Mutating a nanobody against an Arabidopsis paired amphipathic helix protein

The target was a paired amphipathic helix repeat-containing protein from Arabidopsis, possibly a single domain of it.

Target sequence: MEPTPDEIDVQMSLRHGGKTTSDALAYIWQVKDTFRDQRENYDMFRMLMFNFKAKRIDQSTLYARLKKLFKEHKNLIIGFNTFLPLGDKIILDGDVEASTSSTARDY

Starting nanobody, numbered sequentially: QVQLQESGGGLVQPGGSLRLSCAASGSISSANFLGWYRQPPGKQREWVATIVRDGSTVYADSVKGRFAISRDNAKNTVYLQMNDLKPEDTAVYYCNAFFGSGASWGQGTQVTVSS

Here is the predicted structure of the unmutated complex.
Amino acid sequence: MEPTPDEIDVQMSLRHGGKTTSDALAYIWQVKDTFRDQRENYDMFRMLMFNFKAKRIDQSTLYARLKKLFKEHKNLIIGFNTFLPLGDKIILDGDVEASTSSTARDY
Amino acid sequence: QVQLQESGGGLVQPGGSLRLSCAASGSISSANFLGWYRQPPGKQREWVATIVRDGSTVYADSVKGRFAISRDNAKNTVYLQMNDLKPEDTAVYYCNAFFGSGASWGQGTQVTVSS
Repeated sequence: MEPTPDEIDVQMSLRHGGKTTSDALAYIWQVKDTFRDQRENYDMFRMLMFNFKAKRIDQSTLYARLKKLFKEHKNLIIGFNTFLPLGDKIILDGDVEASTSSTARDY
Repeated sequence: QVQLQESGGGLVQPGGSLRLSCAASGSISSANFLGWYRQPPGKQREWVATIVRDGSTVYADSVKGRFAISRDNAKNTVYLQMNDLKPEDTAVYYCNAFFGSGASWGQGTQVTVSS
């Protein structure tokens, strides 16, 4: 399966901390499949990642928007967290305290 | 391409258990995301459970506490242990793997929970 130019841009945004192109593309395919009947949600995901890479939105804004976008898709939040350092992970409902401290700090 | 085949489905009474297996034709050790999905009669396919390459697991709310996903990389197999089954768990169950090259899906196995 060959990625589109926009999908290449998204995978470039996800390549942190030793994660490979293959790791990032696998996640992108999971998001794409999840929203296969809701193309506007997949487009929103791509737009958010592009704007973050372009520094038009900050990390705090990105995480809040992704949490909202993936509200019914916990697998996508867990998958996204694999690209983040431990202290920066998006916390699912029921996992509190440490995330609140980390998320509340501005960077 | 890695091919996936589910087995272990069947008819079971409410409260019963089943263990689904998903055999892969090749290595699953590099798959970032292995999962189970299901399609209830007349409904769209819905996500059930995921196991990530680092071993962490996550479940849909409807099955949390009753289902357990696991993997055996040496056997190239993914499992779904289903306990305390309910009629609403009736569906065709699909295993799936996401690689950088794309997704692989199984053909599905029918699970029917009925008295």

All structures and binding effects described here came from computational prediction, not laboratory measurement.

Step 1. Phe33Pro + Phe98Met replaced two aromatic residues of the binder. Phe33 in CDR1 had packed against target Ala26, Tyr27, Gln30 and Gly79, and Phe98 in CDR3 against Ala26, Trp29, Gln30 and Asp33. Swapping in the pair was predicted to leave a far weaker binder. No reliable pose emerged, perhaps because both rings covering this helical surface were gone.

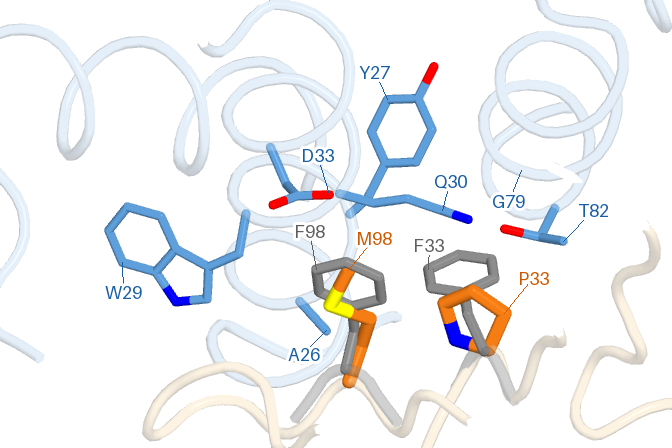
Phe33Pro + Phe98Met near target Tyr27, Trp29 and Gln30, with old side chains gray, new ones orange and target residues blue. Throughout, dashed lines are the polar contacts of just the one model drawn; some don't hold up in repeat predictions, and the text doesn't count them.

Step 2. Phe33Trp + Gly100His enlarged that CDR1 ring and altered a CDR3 glycine whose backbone hydrogen-bonded to target Trp29. With these introduced, predicted binding weakened sharply. The placement became uncertain, and crowding was one possible cause.

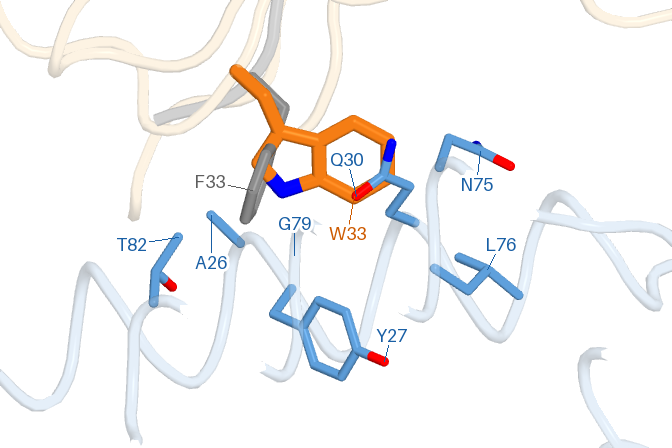
Phe33Trp near target Ala26, Tyr27, Gln30 and Gly79.

Step 3. Phe98Ile + Ser101Met changed the CDR3 ring and a serine sharing a backbone hydrogen bond with target Met1. Binding-wise, the variant was predicted to be severely impaired. It had no dependable pose, and branched isoleucine may have substituted poorly for a flat ring.

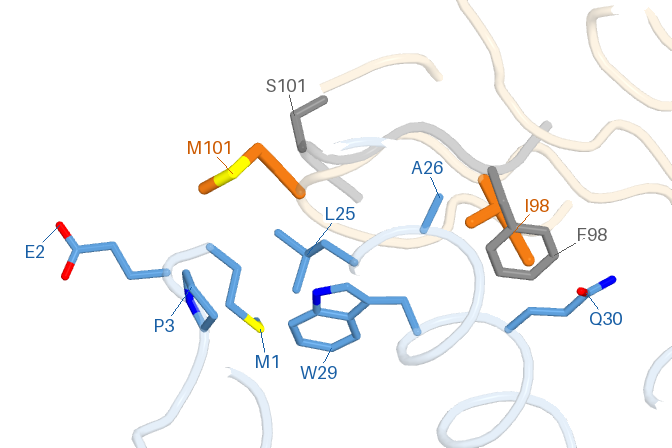
Phe98Ile + Ser101Met near target Met1, Ala26, Trp29 and Gln30.

Step 4. In Val52Phe + Gly102Pro, the CDR2 valine had only grazed target Ile78 and Thr82, and the CDR3 glycine Met1 and Trp29. The swap gave a much weaker binder in the model, without a credible pose. Added bulk or a stiffened loop could have been responsible.

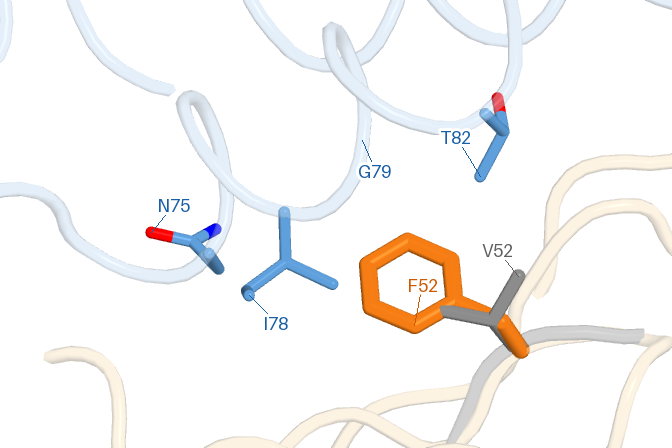
Val52Phe near target Ile78 and Thr82.

Step 5. Phe33Gln + Phe98Tyr + Gly102Tyr changed both rings flanking target Gln30, plus the glycine beside Trp29. Predicted binding improved, making this the best design so far. The pose shifted: binder Gln33 hydrogen-bonded to target Gln30 and to the side chain and backbone of Asn75. Binder Tyr98 packed against Trp29 and Gln30 and hydrogen-bonded to Asp33, while Tyr102 only brushed Trp29. The new polar pairings probably helped offset lost bonds from binder Asn32 and Arg53 to target Asp23, though no single mutation could be credited.

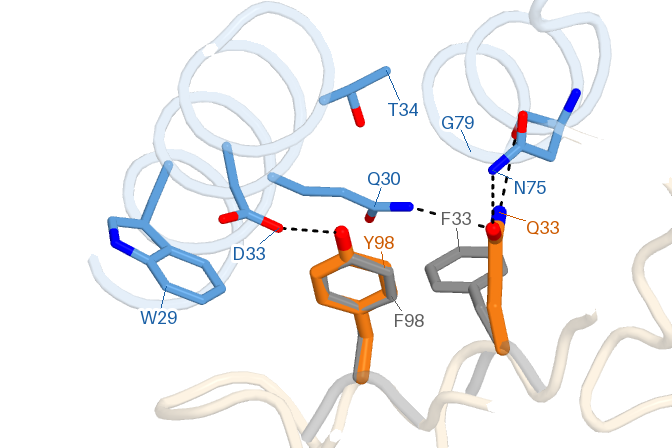
Phe33Gln + Phe98Tyr near target Trp29, Gln30, Asp33 and Asn75.

Step 6. Val52Ala + Tyr98Pro trimmed a valine now resting on target Ile78 and removed the tyrosine bonded to Asp33. The variant was computed to be greatly impaired. Ala52 hardly reached Ile78, Pro98 kept only Gln30, and the pose moved, breaking binder Gln33's hydrogen bonds to Asn75. The old side chains may have braced that arrangement.

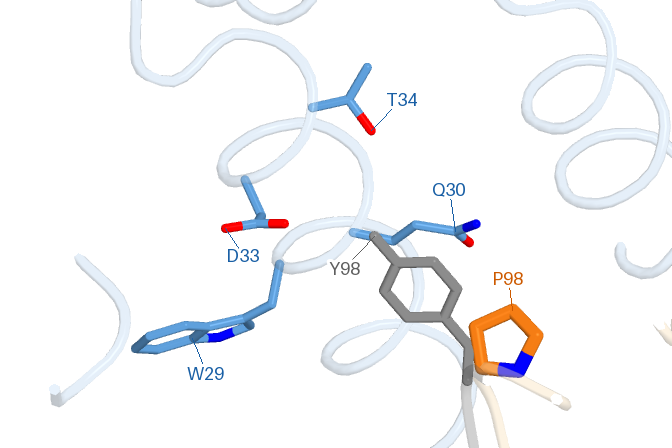
Tyr98Pro near target Trp29, Gln30 and Asp33.

Step 7. In Ser56Phe + Tyr102Ser + Ala103Leu, the CDR2 serine had skimmed target Ser99, while in CDR3 the tyrosine brushed Trp29 and the alanine packed against it. The swap was expected to leave a weaker binder. Phe56 reached Ile78 as binder Val52 lost it, Ser102 made no lasting contact, and Leu103 lay against Asp33. Trading a tryptophan contact for leucine beside a charge may have been unfavorable.

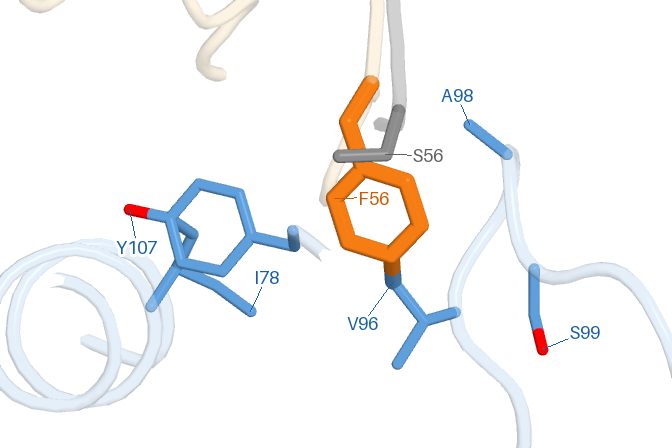
Ser56Phe near target Ile78, Val96 and Ser99.

Step 8. Asp54Tyr + Tyr98Ser + Ala103Tyr changed a CDR2 aspartate with no stable contact and both residues packing on target Trp29. Modelled binding weakened greatly. Tyr54 remained unengaged and Ser98 scarcely touched Gln30. Tyr103 packed against Trp29, Gln30 and Asp33 and bonded to Trp29's backbone, but apparently could not stand in for Tyr98.

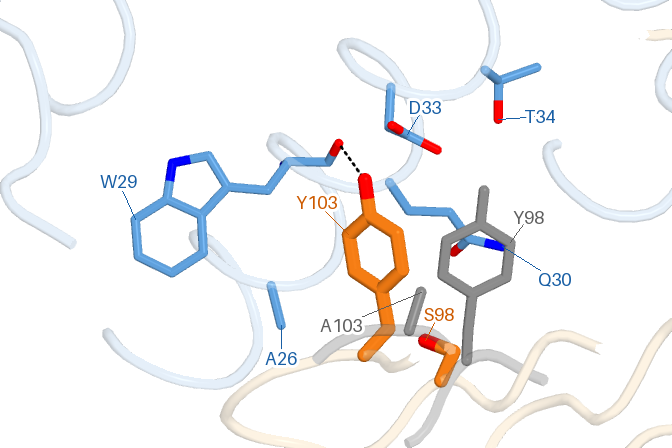
Tyr98Ser + Ala103Tyr near target Trp29, Gln30 and Asp33.

Step 9. Val52Ile + Tyr98Phe + Ala103Val made conservative changes to residues touching target Ile78, Asp33 and Trp29, respectively. Binding-wise, the variant was predicted to be impaired. Ile52 retained Ile78, but Phe98 packed only on Gln30 and Val103 merely grazed Asp33. Losing the tyrosine hydroxyl and the Trp29 packing probably contributed.

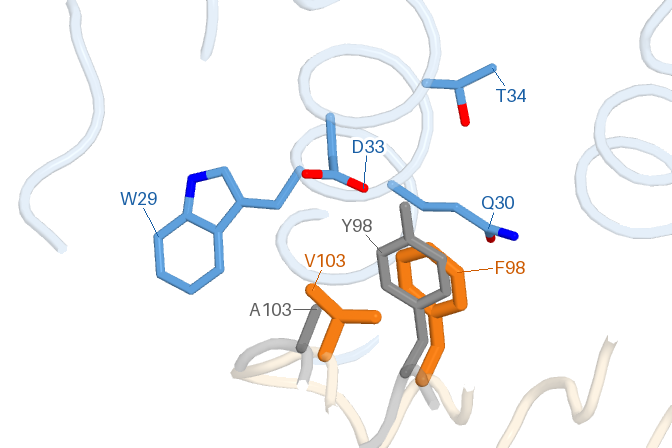
Tyr98Phe + Ala103Val near target Trp29, Gln30 and Asp33.

Step 10. Thr50Ile + Thr57Asn replaced CDR2 threonines that packed on target Asn75 and lightly touched Glu97, respectively. The result was a far weaker predicted binder, with no trustworthy pose. Isoleucine may have been too large or nonpolar beside Asn75.

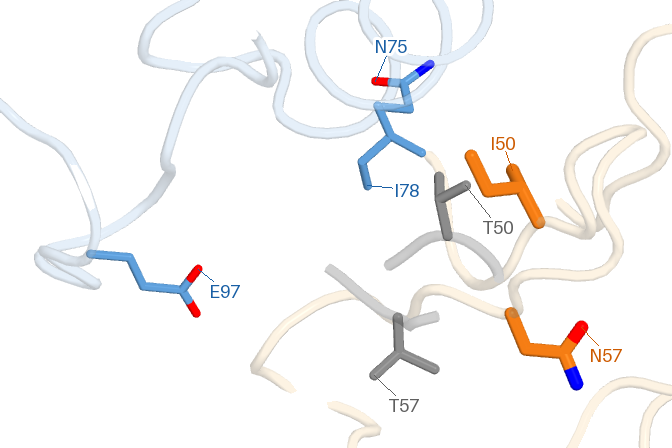
Thr50Ile + Thr57Asn near target Asn75, Ile78 and Glu97.

Step 11. Gln33Glu + Tyr98Ala altered the binder's hydrogen-bond partners for target Gln30, Asn75 and Asp33. With both introduced, computed binding fell steeply and the pose became uncertain. Glutamate cannot ordinarily donate hydrogen bonds as glutamine does, and alanine lacks both ring and hydroxyl, so either could have mattered.

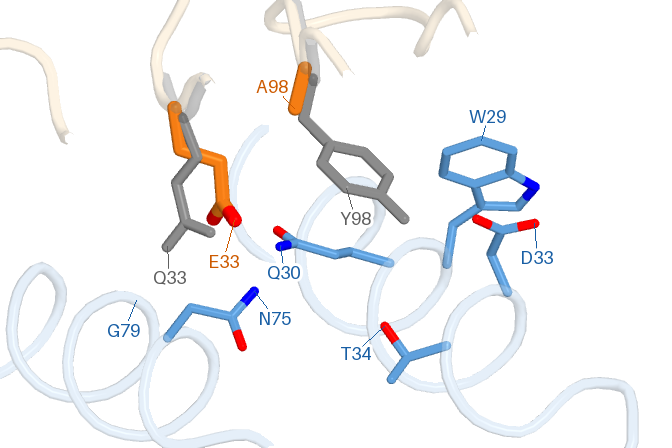
Gln33Glu + Tyr98Ala near target Gln30, Asp33 and Asn75.

Step 12. Asp54Glu + Val58Asp + Tyr98His changed the unengaged aspartate, a CDR2 valine nestled against target Lys74, Asn75, Ile78 and Val96, and the tyrosine bonded to Asp33. The variant was predicted to be badly impaired and could not be placed reliably. Burying a charge at position 58 was a plausible cost, alongside losing tyrosine.

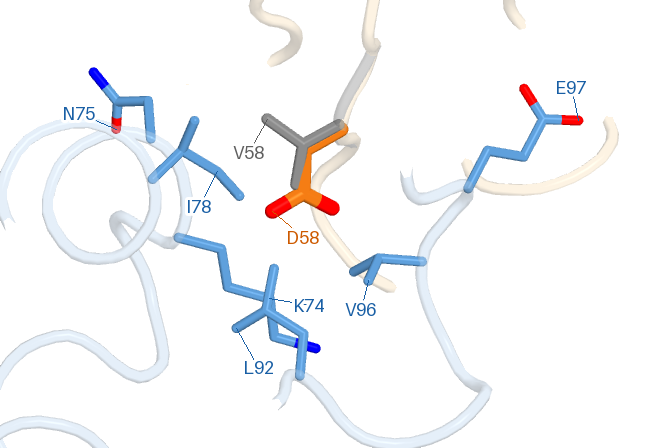
Val58Asp near target Lys74, Asn75, Ile78 and Val96.

Step 13. Arg53Glu + Val58Trp + Tyr102Phe altered a CDR2 arginine now without a steady partner, the same nestled valine, and the tyrosine grazing target Trp29. The swap left a much weaker binder in the model, without a convincing pose. Tryptophan may have overfilled the valine's space.

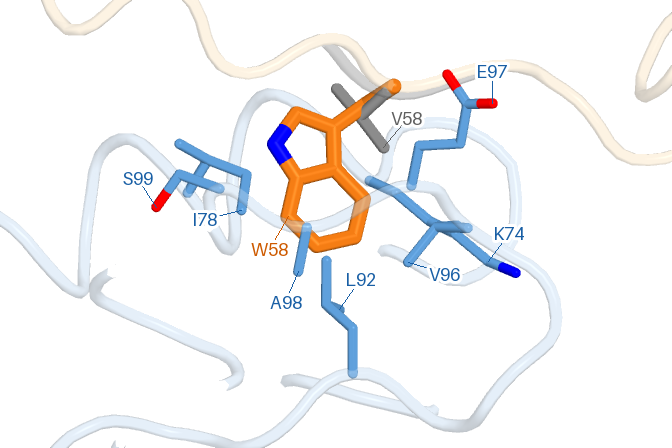
Val58Trp near target Lys74, Ile78 and Val96.

Step 14. Gly100Leu + Tyr102Gly changed CDR3 residues that only lightly touched target Ala26 and Trp29, respectively. Predicted binding improved, and this became the best design so far. Leu100 packed against target Ser22 and Asp23, Gly102 made no stable contact, and binder Trp105 gained a hydrogen bond to Asp33, although Val52 and Val58 lost Ile78. Moving bulk to where it could reach the helix probably helped, and glycine may have let the loop settle.

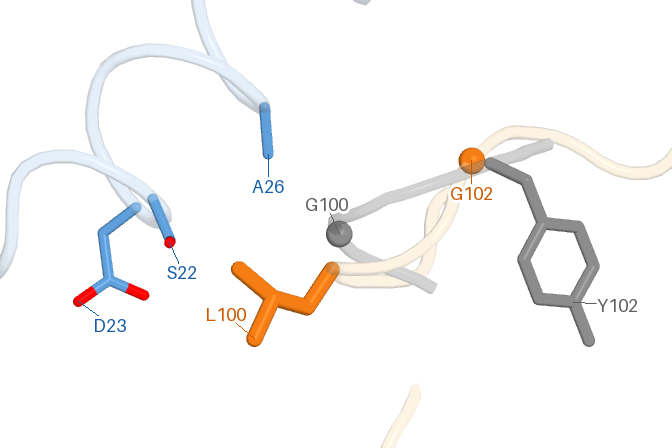
Gly100Leu + Tyr102Gly near target Ser22, Asp23 and Ala26.

Step 15. Tyr98Asn + Leu100Trp replaced the tyrosine contacting target Gln30 and Asp33 and the leucine on Ser22 and Asp23. The variant was computed to be severely impaired. Trp100 kept leucine's partners, whereas Asn98 touched only Gln30, suggesting that it was too short to reach Asp33.

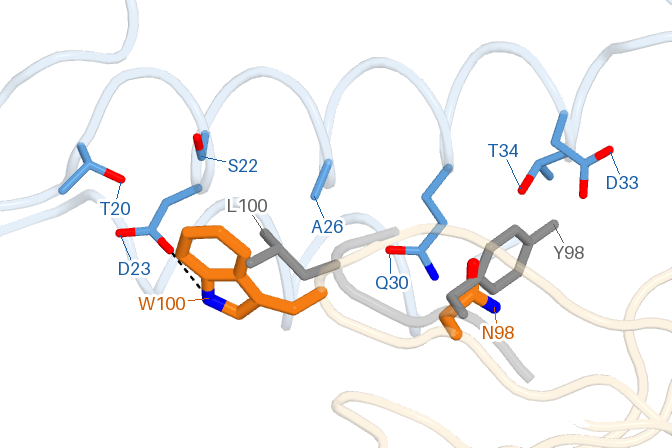
Tyr98Asn + Leu100Trp near target Ser22, Asp23, Gln30 and Asp33.

Step 16. Ser56Gln + Thr57Met changed a serine grazing target Val96 and Thr100 and a threonine sharing a backbone hydrogen bond with Glu97. The swap was predicted to leave about as good a binder and was not kept. Gln56 packed on Ile78 while Met57 lost steady contact, so gain and loss may have cancelled.

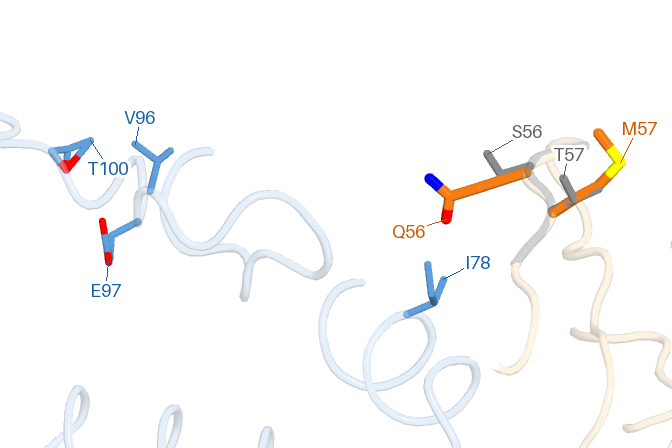
Ser56Gln + Thr57Met near target Ile78, Val96, Glu97 and Thr100.

The best design overall came from step 14 and carried Phe33Gln + Phe98Tyr + Gly100Leu, with position 102 back to glycine. It was predicted to bind far better than the start, with a confidently modelled interface.

Final sequence: QVQLQESGGGLVQPGGSLRLSCAASGSISSANQLGWYRQPPGKQREWVATIVRDGSTVYADSVKGRFAISRDNAKNTVYLQMNDLKPEDTAVYYCNAYFLSGASWGQGTQVTVSS

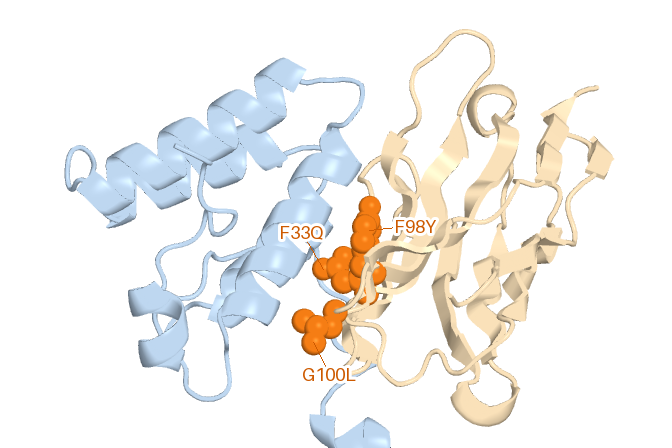
The final complex, with the target pale blue, the binder pale orange and side chains differing from the start as orange spheres.

The predictions favored a neutral amide at binder position 33 to bridge target Gln30 and Asn75, tyrosine at 98 to pack on Gln30 and hydrogen-bond to Asp33, and leucine at 100 against Ser22 and Asp23. Compact Thr50 and Val58 suited target Asn75, and binder Thr57 paired its backbone with Glu97. The framework also carried the interface: its Trp47 covered target His73 to Asn75, Trp105 bonded to Asp33, Gln44 bonded to Asp37 and Gln38, and Asp61 and Lys64 formed salt bridges with Lys74 and Asp95, respectively.

Because mutations always came in groups, individual preferences remained inferences. The predictions argued most consistently against replacing binder Tyr98. They also disfavored variants with acidic residues at 33 or 58, tryptophan at 58, proline in CDR3, or side chains larger than alanine at 103.